The target was a regulatory protein from Streptococcus suis.

Target sequence: MNHLIVREHNSLFKIMFQDIFYISTDQENPRILNIITSDHVYRKYGSLKDIEIEAFLTFTRCHRKFLVNLEKVLSIDKQNRKLIFKNKNIRSIECSRRNFKKVEQIWDSI

Starting nanobody, numbered sequentially along the chain: QVQLVESGGGLAKPGGSLRLSCVATGTDFSISLKGWYRQAPGKDRELVAEILDSDSTRYADSVKGRFTISRDDAKNAVYLQMSDLKSEDTAVYYCNIRTRKPGSRTPEEDNYWGQGTRVTVSS

Computed backbone of the complex, before any changes:
């Protein structure tokens, strides 16, 4: 599997994993996921846990609320544990203290 | 050469418990999906439980609440605690480890299987 299917406005969208910067839980409804791409933020029902397992080749858990595609990360701010993306329009995300060492190791090796 | 060594199978009575262990040698895992599958006579191999290095887990509906998967990175091990065993849990249990290849630009995995350990639940 290399994509997600999202339904919006009577349309189906095929979102390739390689086009996703990160996936987050929605702040108001944790059963809704926000899927961040360069052009649009898609929303679908789901859990980060299920996507993390299904797509473990592409996404890495960096925070309780975030799955990140580390191929999209330009730099890591070690002082603030932030992941800065190759696209300036994509807001940086925080990596939790628990996950930070693993995320750095993976990012350095890819 | 990667080897997965399973242990802990055997005979149990209904309502009993067993703890399966799988220790991997021959490689280090940085990102892995570790799991247990089972195959009963005359049936297809089915997922029992799996765990990521983030501790995210998934269980088959038939074992949810009775079985617990866990891992110990220092020992390069994955475990299956089986409680409230039933006759339908009788099967050969296989350890499975899938890893993300390091340094690969495209998503690729290595996939490893153990030889299996037999679990028999009978009165």
């Amino acid at each position: 599997m290399n994509h997600l299917i999202v339904r919006e406005h009577n349309s189906l969208f095929k979102i390739m994993f390689q086009d996703i910067f990160y996936i987050s839980t929605d702040q108001e409804n944790p059963r809704i996921l926000n899927i961040i791409t360069s052009d649009h933020v898609y929303r679908k029902y789901g859990s980060l846990k299920d996507i993390e397992i299904e797509a473990f080749l592409t996404f890495t858990r960096c925070h309780r609320k975030f799955l990140v595609n580390l191929e999209k990360v330009l730099s890591i701010d070690k002082q603030n544990r932030k992941l800065i993306f190759k696209n300036k329009n994509i807001r940086s995300i925080e990596c939790s203290r628990r996950n930070f060492k693993k995320v750095e190791q993976i990012w350095d090796s890819i | 050469q990667v080897q997965l060594v399973e242990s802990g199978g055997g005979l149990a009575k209904p309502g009993g418990s067993l703890r399966l262990s799988c220790v991997a040698t021959g490689t280090d895992f940085s990102i892995s999906l570790k799991g247990w599958y089972r195959q009963a006579p005359g049936k297809d191999r089915e997922l029992v439980a799996e765990i990521l290095d983030s501790d995210s887990t998934r269980y088959a509906d038939s074992v949810k609440g009775r079985f617990t998967i866990s891992r110990d990175d220092a020992k390069n091990a994955v475990y299956l605690q089986m409680s409230d065993l039933k006759s339908e849990d009788t099967a050969v249990y296989y350890c499975n480890i899938r890893t993300r290849k390091p340094g690969s630009r495209t998503p690729e995995e290595d996939n490893y299987w153990g030889q299996g350990t037999r679990v028999t639940v009978s009165s």

All structures and binding outcomes were computational estimates, and none was measured.

## Variant 1

Modeling suggested that, upon L33Y in CDR1 and D53E and S56P in CDR2, the binder lost much of its affinity relative to the starting design, the initial reference. L33 had rested against target I53 and F56, D53 had paired with target K102, and S56 had hydrogen-bonded to target E52. No reliable pose emerged, and the three effects could not be separated.

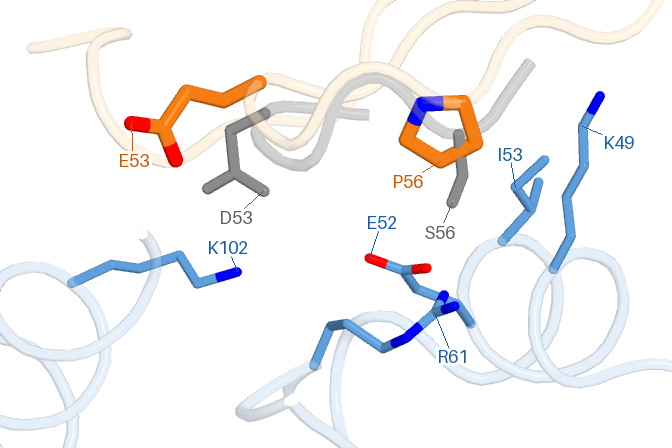
S56P and D53E are shown with target K49, E52, I53, R61 and K102, with old side chains gray, new ones orange and target residues blue. Here and below, any dashes link polar atoms that lie close in one sampled model; a bond that most other predictions lack is treated as absent in the text.

## Variant 2

On this prediction, L52F in CDR2 and G103R in CDR3 would make binding much weaker. The larger F52 still touched target E52 but exchanged target F56 for I53. R103 only grazed target S109, with which the glycine had shared a backbone hydrogen bond.

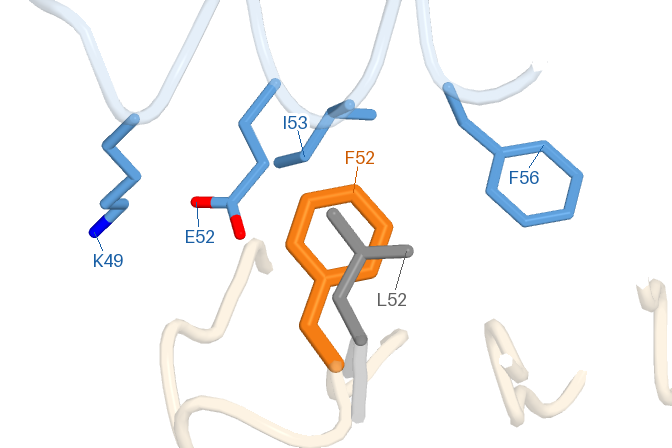
L52F is shown with target K49, E52, I53 and F56.

## Variant 3

With L33F in CDR1 and P107A in CDR3, engagement with the target likely faded sharply. L33 had contacted target I53 and F56, and P107 target L57. Added bulk at one site or a looser loop at the other might have been responsible, but the variant could not be placed reliably.

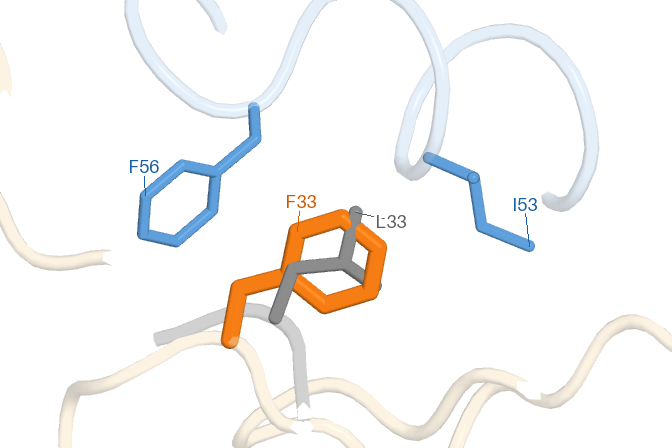
L33F is shown with target I53 and F56.

## Variant 4

After I31M, S54N and R105N, one in each CDR, the predicted interface was plausibly much less stable. I31 had lain against target I106 and S54 had hydrogen-bonded to target E52, while R105 had scarcely reached target E71. The new pose was too uncertain to interpret.

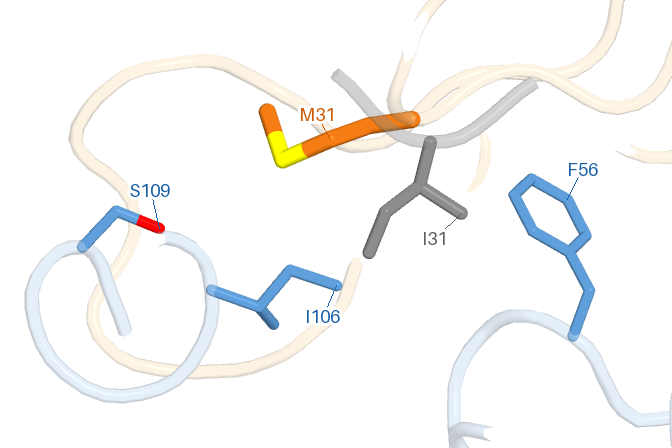
I31M is shown with target F56, I106 and S109.

## Variant 5

Modeling suggested that S56Q in CDR2 and R100N in CDR3 lowered affinity. S56 had hydrogen-bonded to target E52, and R100 to target T60 and the backbone of target F56, L57 and F59. The binder adopted a different pose, with Q56 against target Y45 and N100 beside target H40 and V41.

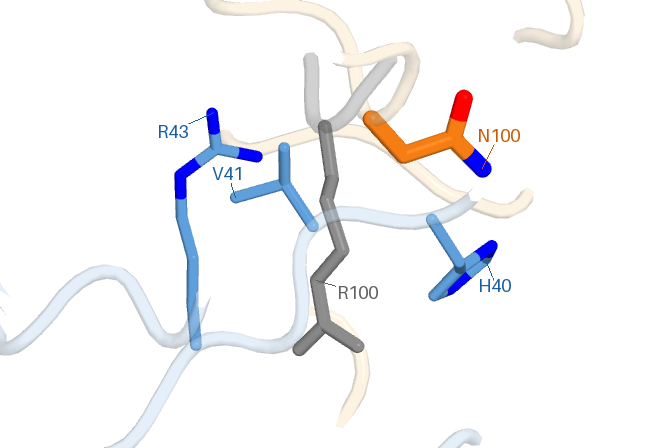
R100N is shown with target H40, V41 and R43, with the old binder laid onto the new pose.

## Variant 6

The CDR2 replacements L52H, S56D and R58Y were predicted to make binding weaker. The original residues had together covered target K49, E52, I53 and F56. The pose again changed: H52 met target Y45, Y58 met target R31, and D56 had no consistent partner.

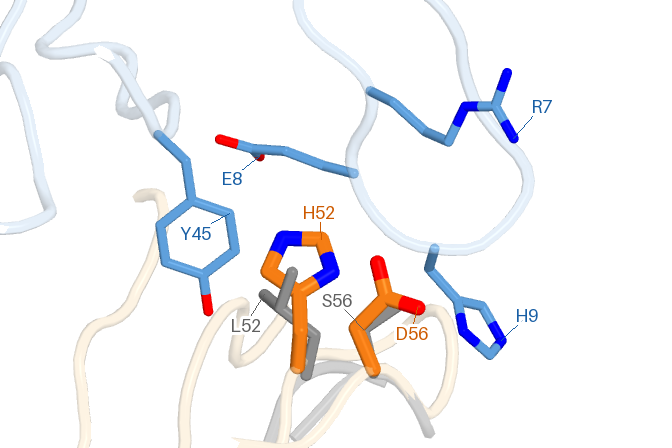
L52H and S56D are shown with target R7, E8, H9 and Y45, with the old binder laid onto the new pose.

## Variant 7

With S30V in CDR1 and L52M in CDR2, modeled engagement likely intensified. M52 preserved leucine's packing against target E52 and F56, and position 30 had no persistent contact before or after. Binder S54 and S56 gained contacts with target R61, suggesting a better-seated CDR2, although binder D53 approached the like-charged target E52. This variant became the reference.

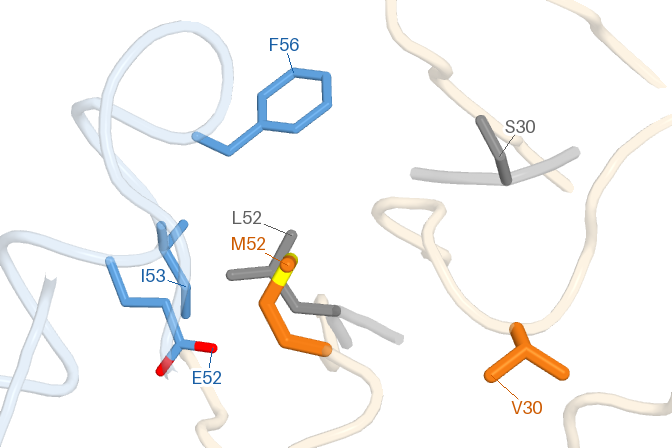
L52M and S30V are shown with target E52, I53 and F56.

## Variant 8

After P107M and E109K in CDR3, the computed interface was plausibly less stable. Both original residues had leaned on target L57. M107 kept that contact, whereas the charge-reversed K109 lost it, which may have contributed to the decline.

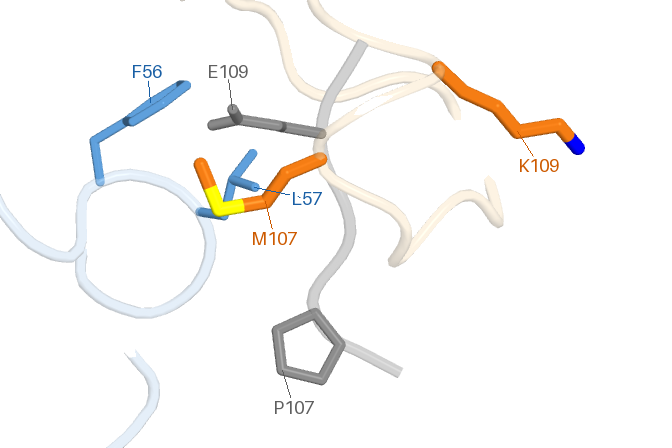
P107M and E109K are shown with target F56 and L57, with the old binder laid onto the new pose.

## Variant 9

Modeling suggested that, upon R100F in CDR3, the binder lost considerable affinity. R100 had hydrogen-bonded to target T60 and the backbone of target F56 and F59. A phenyl ring cannot supply those bonds, which probably explained why no dependable pose was found.

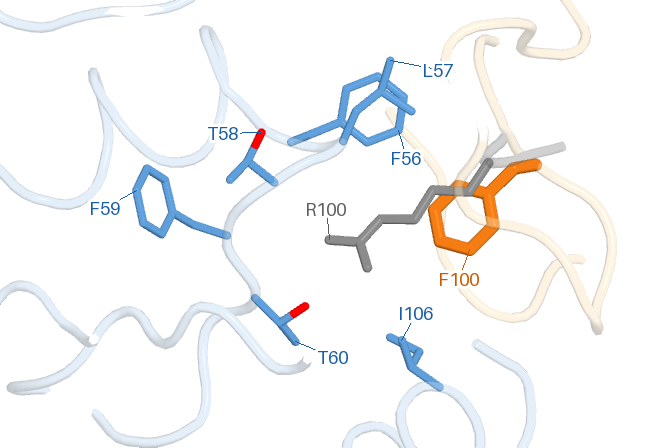
R100F is shown with target F56, L57, T58, F59, T60 and I106.

## Variant 10

On this prediction, D28P, S56V and R100L, one in each CDR, would make binding much weaker. P28 lost the hydrogen bond to target Q105. V56 lay against target K49, E52 and I53, and L100 against target L57, but neither kept its predecessor's hydrogen bonds. New contacts elsewhere apparently did not compensate.

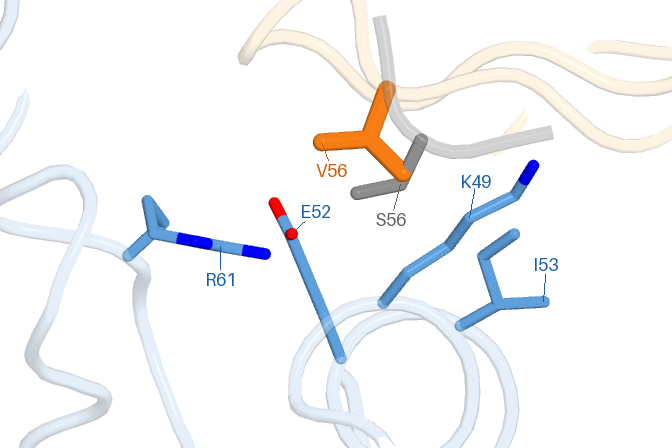
S56V is shown with target K49, E52, I53 and R61.

## Variant 11

With L33V in CDR1 and R98Y and T99F in CDR3, predicted engagement faded markedly. Binder L33 and R98 had both pressed against target F56, which binder T99 only brushed. Packing around that ring may have been disrupted, though no trustworthy pose was available to show it.

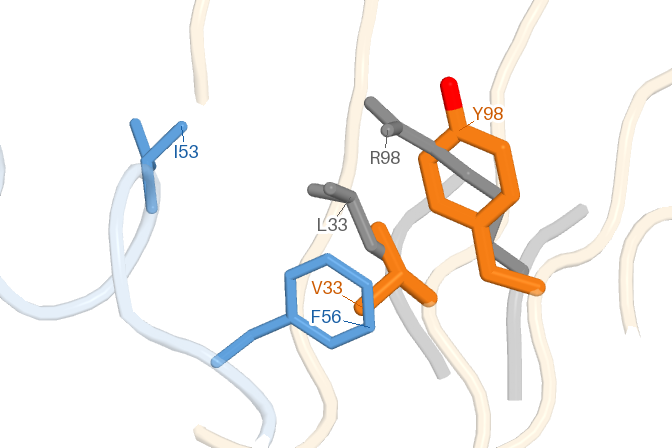
L33V and R98Y are shown with target I53 and F56.

## Variant 12

After M52Q in CDR2, the modeled interface was plausibly far less stable. M52 had contacted target E52 and F56, and the variant had no well-defined pose. Glutamine resembles methionine in size, so its polar amide was probably a poor neighbor for the aromatic ring.

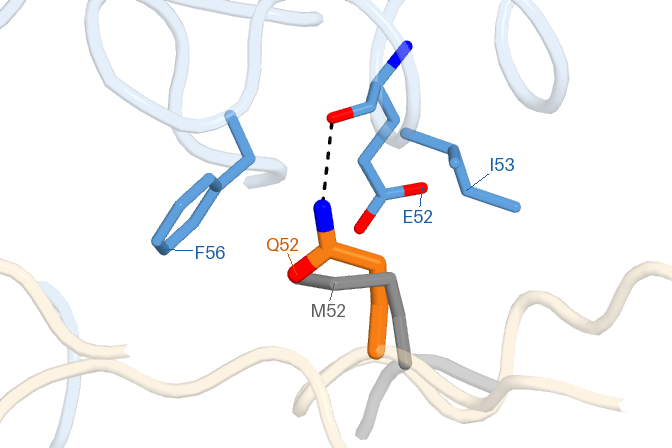
M52Q is shown with target E52, I53 and F56.

## Variant 13

Modeling suggested that, upon M52L, D53H and T57S in CDR2, the binder gained affinity. The restored L52 contacted target I53 as well as E52 and F56. H53 gave up a salt bridge to target K102 but lay against target K102 and I106, and removed a negative charge near target E52. S57 formed a backbone hydrogen bond with target K49.

Binder D28 and V30 also gained contacts, while binder S56 and R100 lost some. No single replacement could be credited, and all three were carried into the new reference.

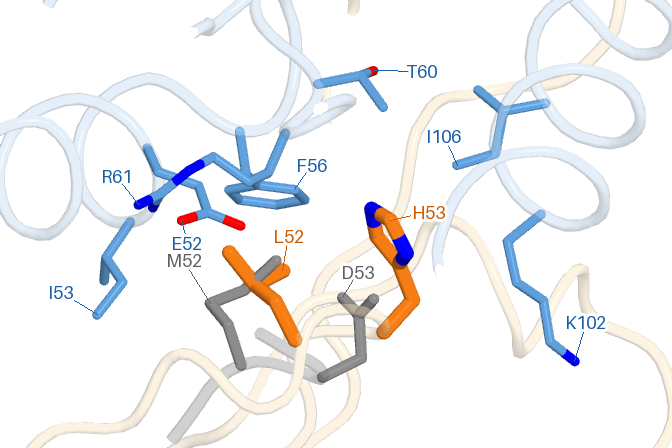
D53H and M52L are shown with target E52, I53, F56, T60, R61, K102 and I106.

## Variant 14

V30L, H53S and P107L, one in each CDR, were predicted to leave binding about the same. L30 retained contact with target K102, Q105 and I106, and L107 with target L57. The smaller S53 hardly reached target K102, and salt bridges to target R98 and K102 disappeared elsewhere. The contacts did not explain this tolerance, and the reference was unchanged.

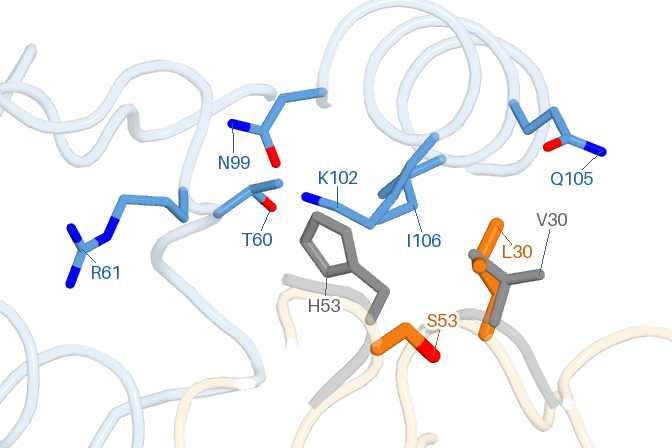
V30L and H53S are shown with target T60, R61, N99, K102, Q105 and I106.

## Variant 15

With S32Y in CDR1, modeled engagement likely faded steeply. S32 had only skimmed target F56, and Y32 found no lasting partner. Binder D28 traded target S109 for Q105, and binder V30 left target I106. The bulky ring may have displaced CDR1, outweighing contacts gained elsewhere.

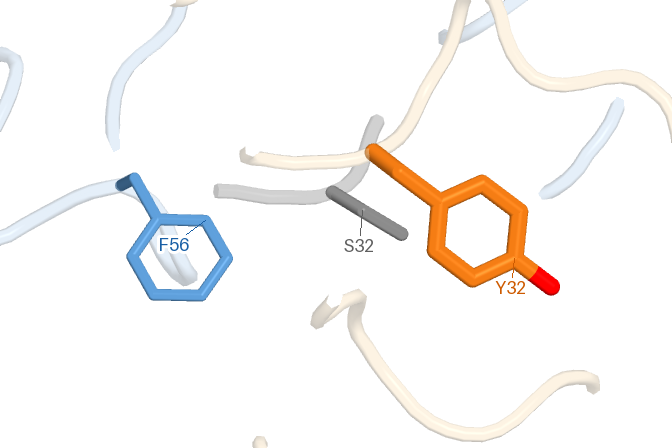
S32Y is shown with target F56.

## Variant 16

After D28N in CDR1, the predicted interface was plausibly more stable. Both residues hydrogen-bonded to target S109, so the contacts did not explain the gain. A neutral amide may have been easier to withdraw from water than a carboxylate. This variant became the reference.

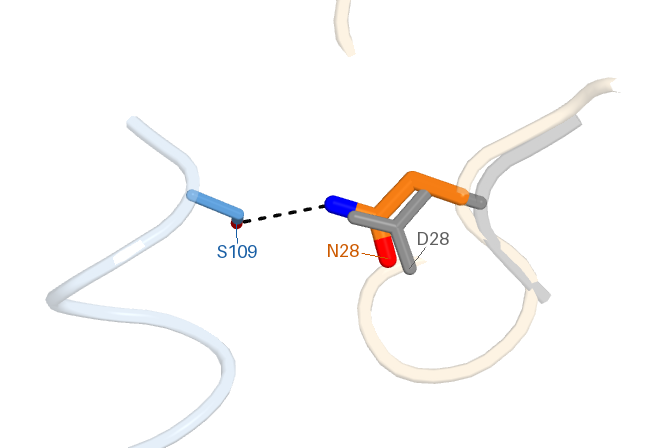
D28N is shown with target S109.

## Variant 17

Modeling suggested that N28T and L33F in CDR1 greatly reduced affinity. T28 lost the hydrogen bond to target S109. F33 still met target I53 and F56, but binder V30, L52 and S54 each lost packing, perhaps because the larger ring shifted the interface.

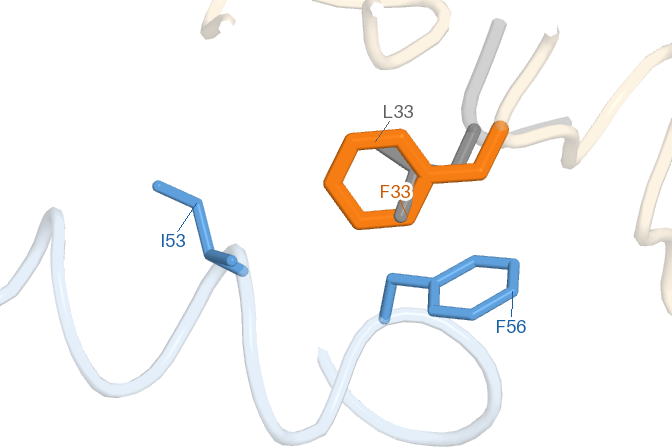
L33F is shown with target I53 and F56.

## Variant 18

On this prediction, D55L and S56D in CDR2 and T99R in CDR3 would make binding weaker. L55 lost the salt bridge to target R98, and D56 put a like charge beside target E52 in place of a hydrogen bond. Position 99 remained peripheral. A new salt bridge from binder R58 to target D50 apparently did not offset the losses.

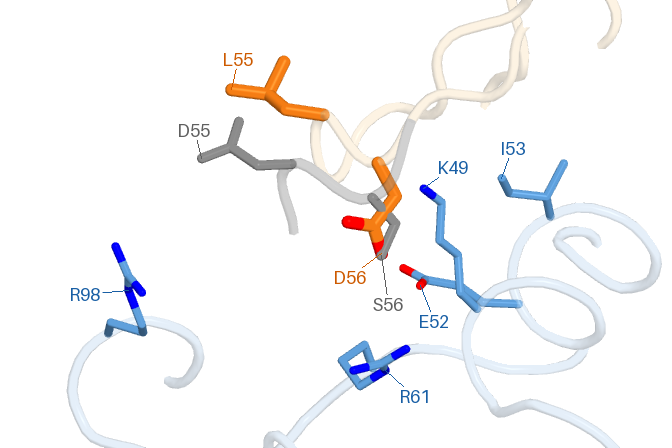
S56D and D55L are shown with target K49, E52, I53, R61 and R98.

## Variant 19

With R98T in the binder's CDR3, predicted engagement likely faded. Both side chains rested against target F56, leaving no clear explanation in the contacts. The shorter threonine may have covered the ring less effectively than arginine.

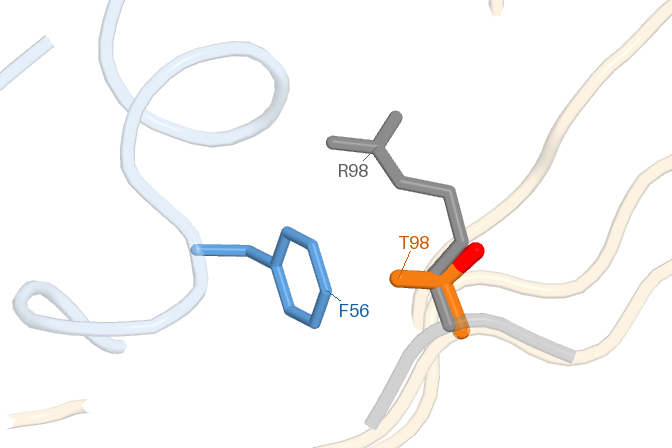
Binder R98T is shown with target F56.

## Final design and target preferences

Variant 16 was the best design overall and was predicted to bind far better than the start. It carried D28N, S30V, D53H and T57S, with position 52 returned to leucine.

Final sequence: QVQLVESGGGLAKPGGSLRLSCVATGTNFVISLKGWYRQAPGKDRELVAEILHSDSSRYADSVKGRFTISRDDAKNAVYLQMSDLKSEDTAVYYCNIRTRKPGSRTPEEDNYWGQGTRVTVSS

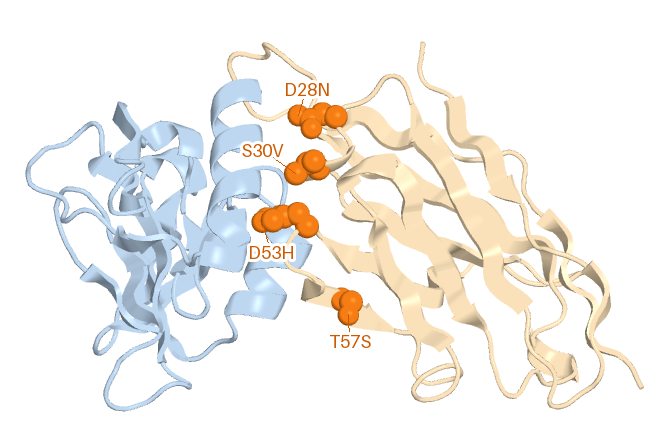
The final complex is shown with the target pale blue, the binder pale orange and side chains that differ from the start as orange spheres.

The predictions favored aliphatic side chains against target I53 and F56: leucine at binder position 33 and leucine or methionine at 52, supported by binder R98. Binder V30, I31 and H53 covered the target helix around K102 and I106, where a variant with L30 and S53 was also tolerated. Binder P107 and E109 lay against target L57.

Around this packing, the predictions favored specific polar groups on the binder. These were a neutral N28 for target S109, small hydroxyls at 54 and 56 for target E52, and acidic D55 and framework D73 for target R98 and K102. Binder R100 ended up bonded to the backbone of target L57 and paired with target E71, and every variant that replaced it fared worse.

Single replacements in the binder argued against tyrosine at 32, glutamine at 52, threonine at 98 and phenylalanine at 100. Combined replacements suggested, less directly, avoiding aromatic residues at 33 and 52 and keeping serine at 56.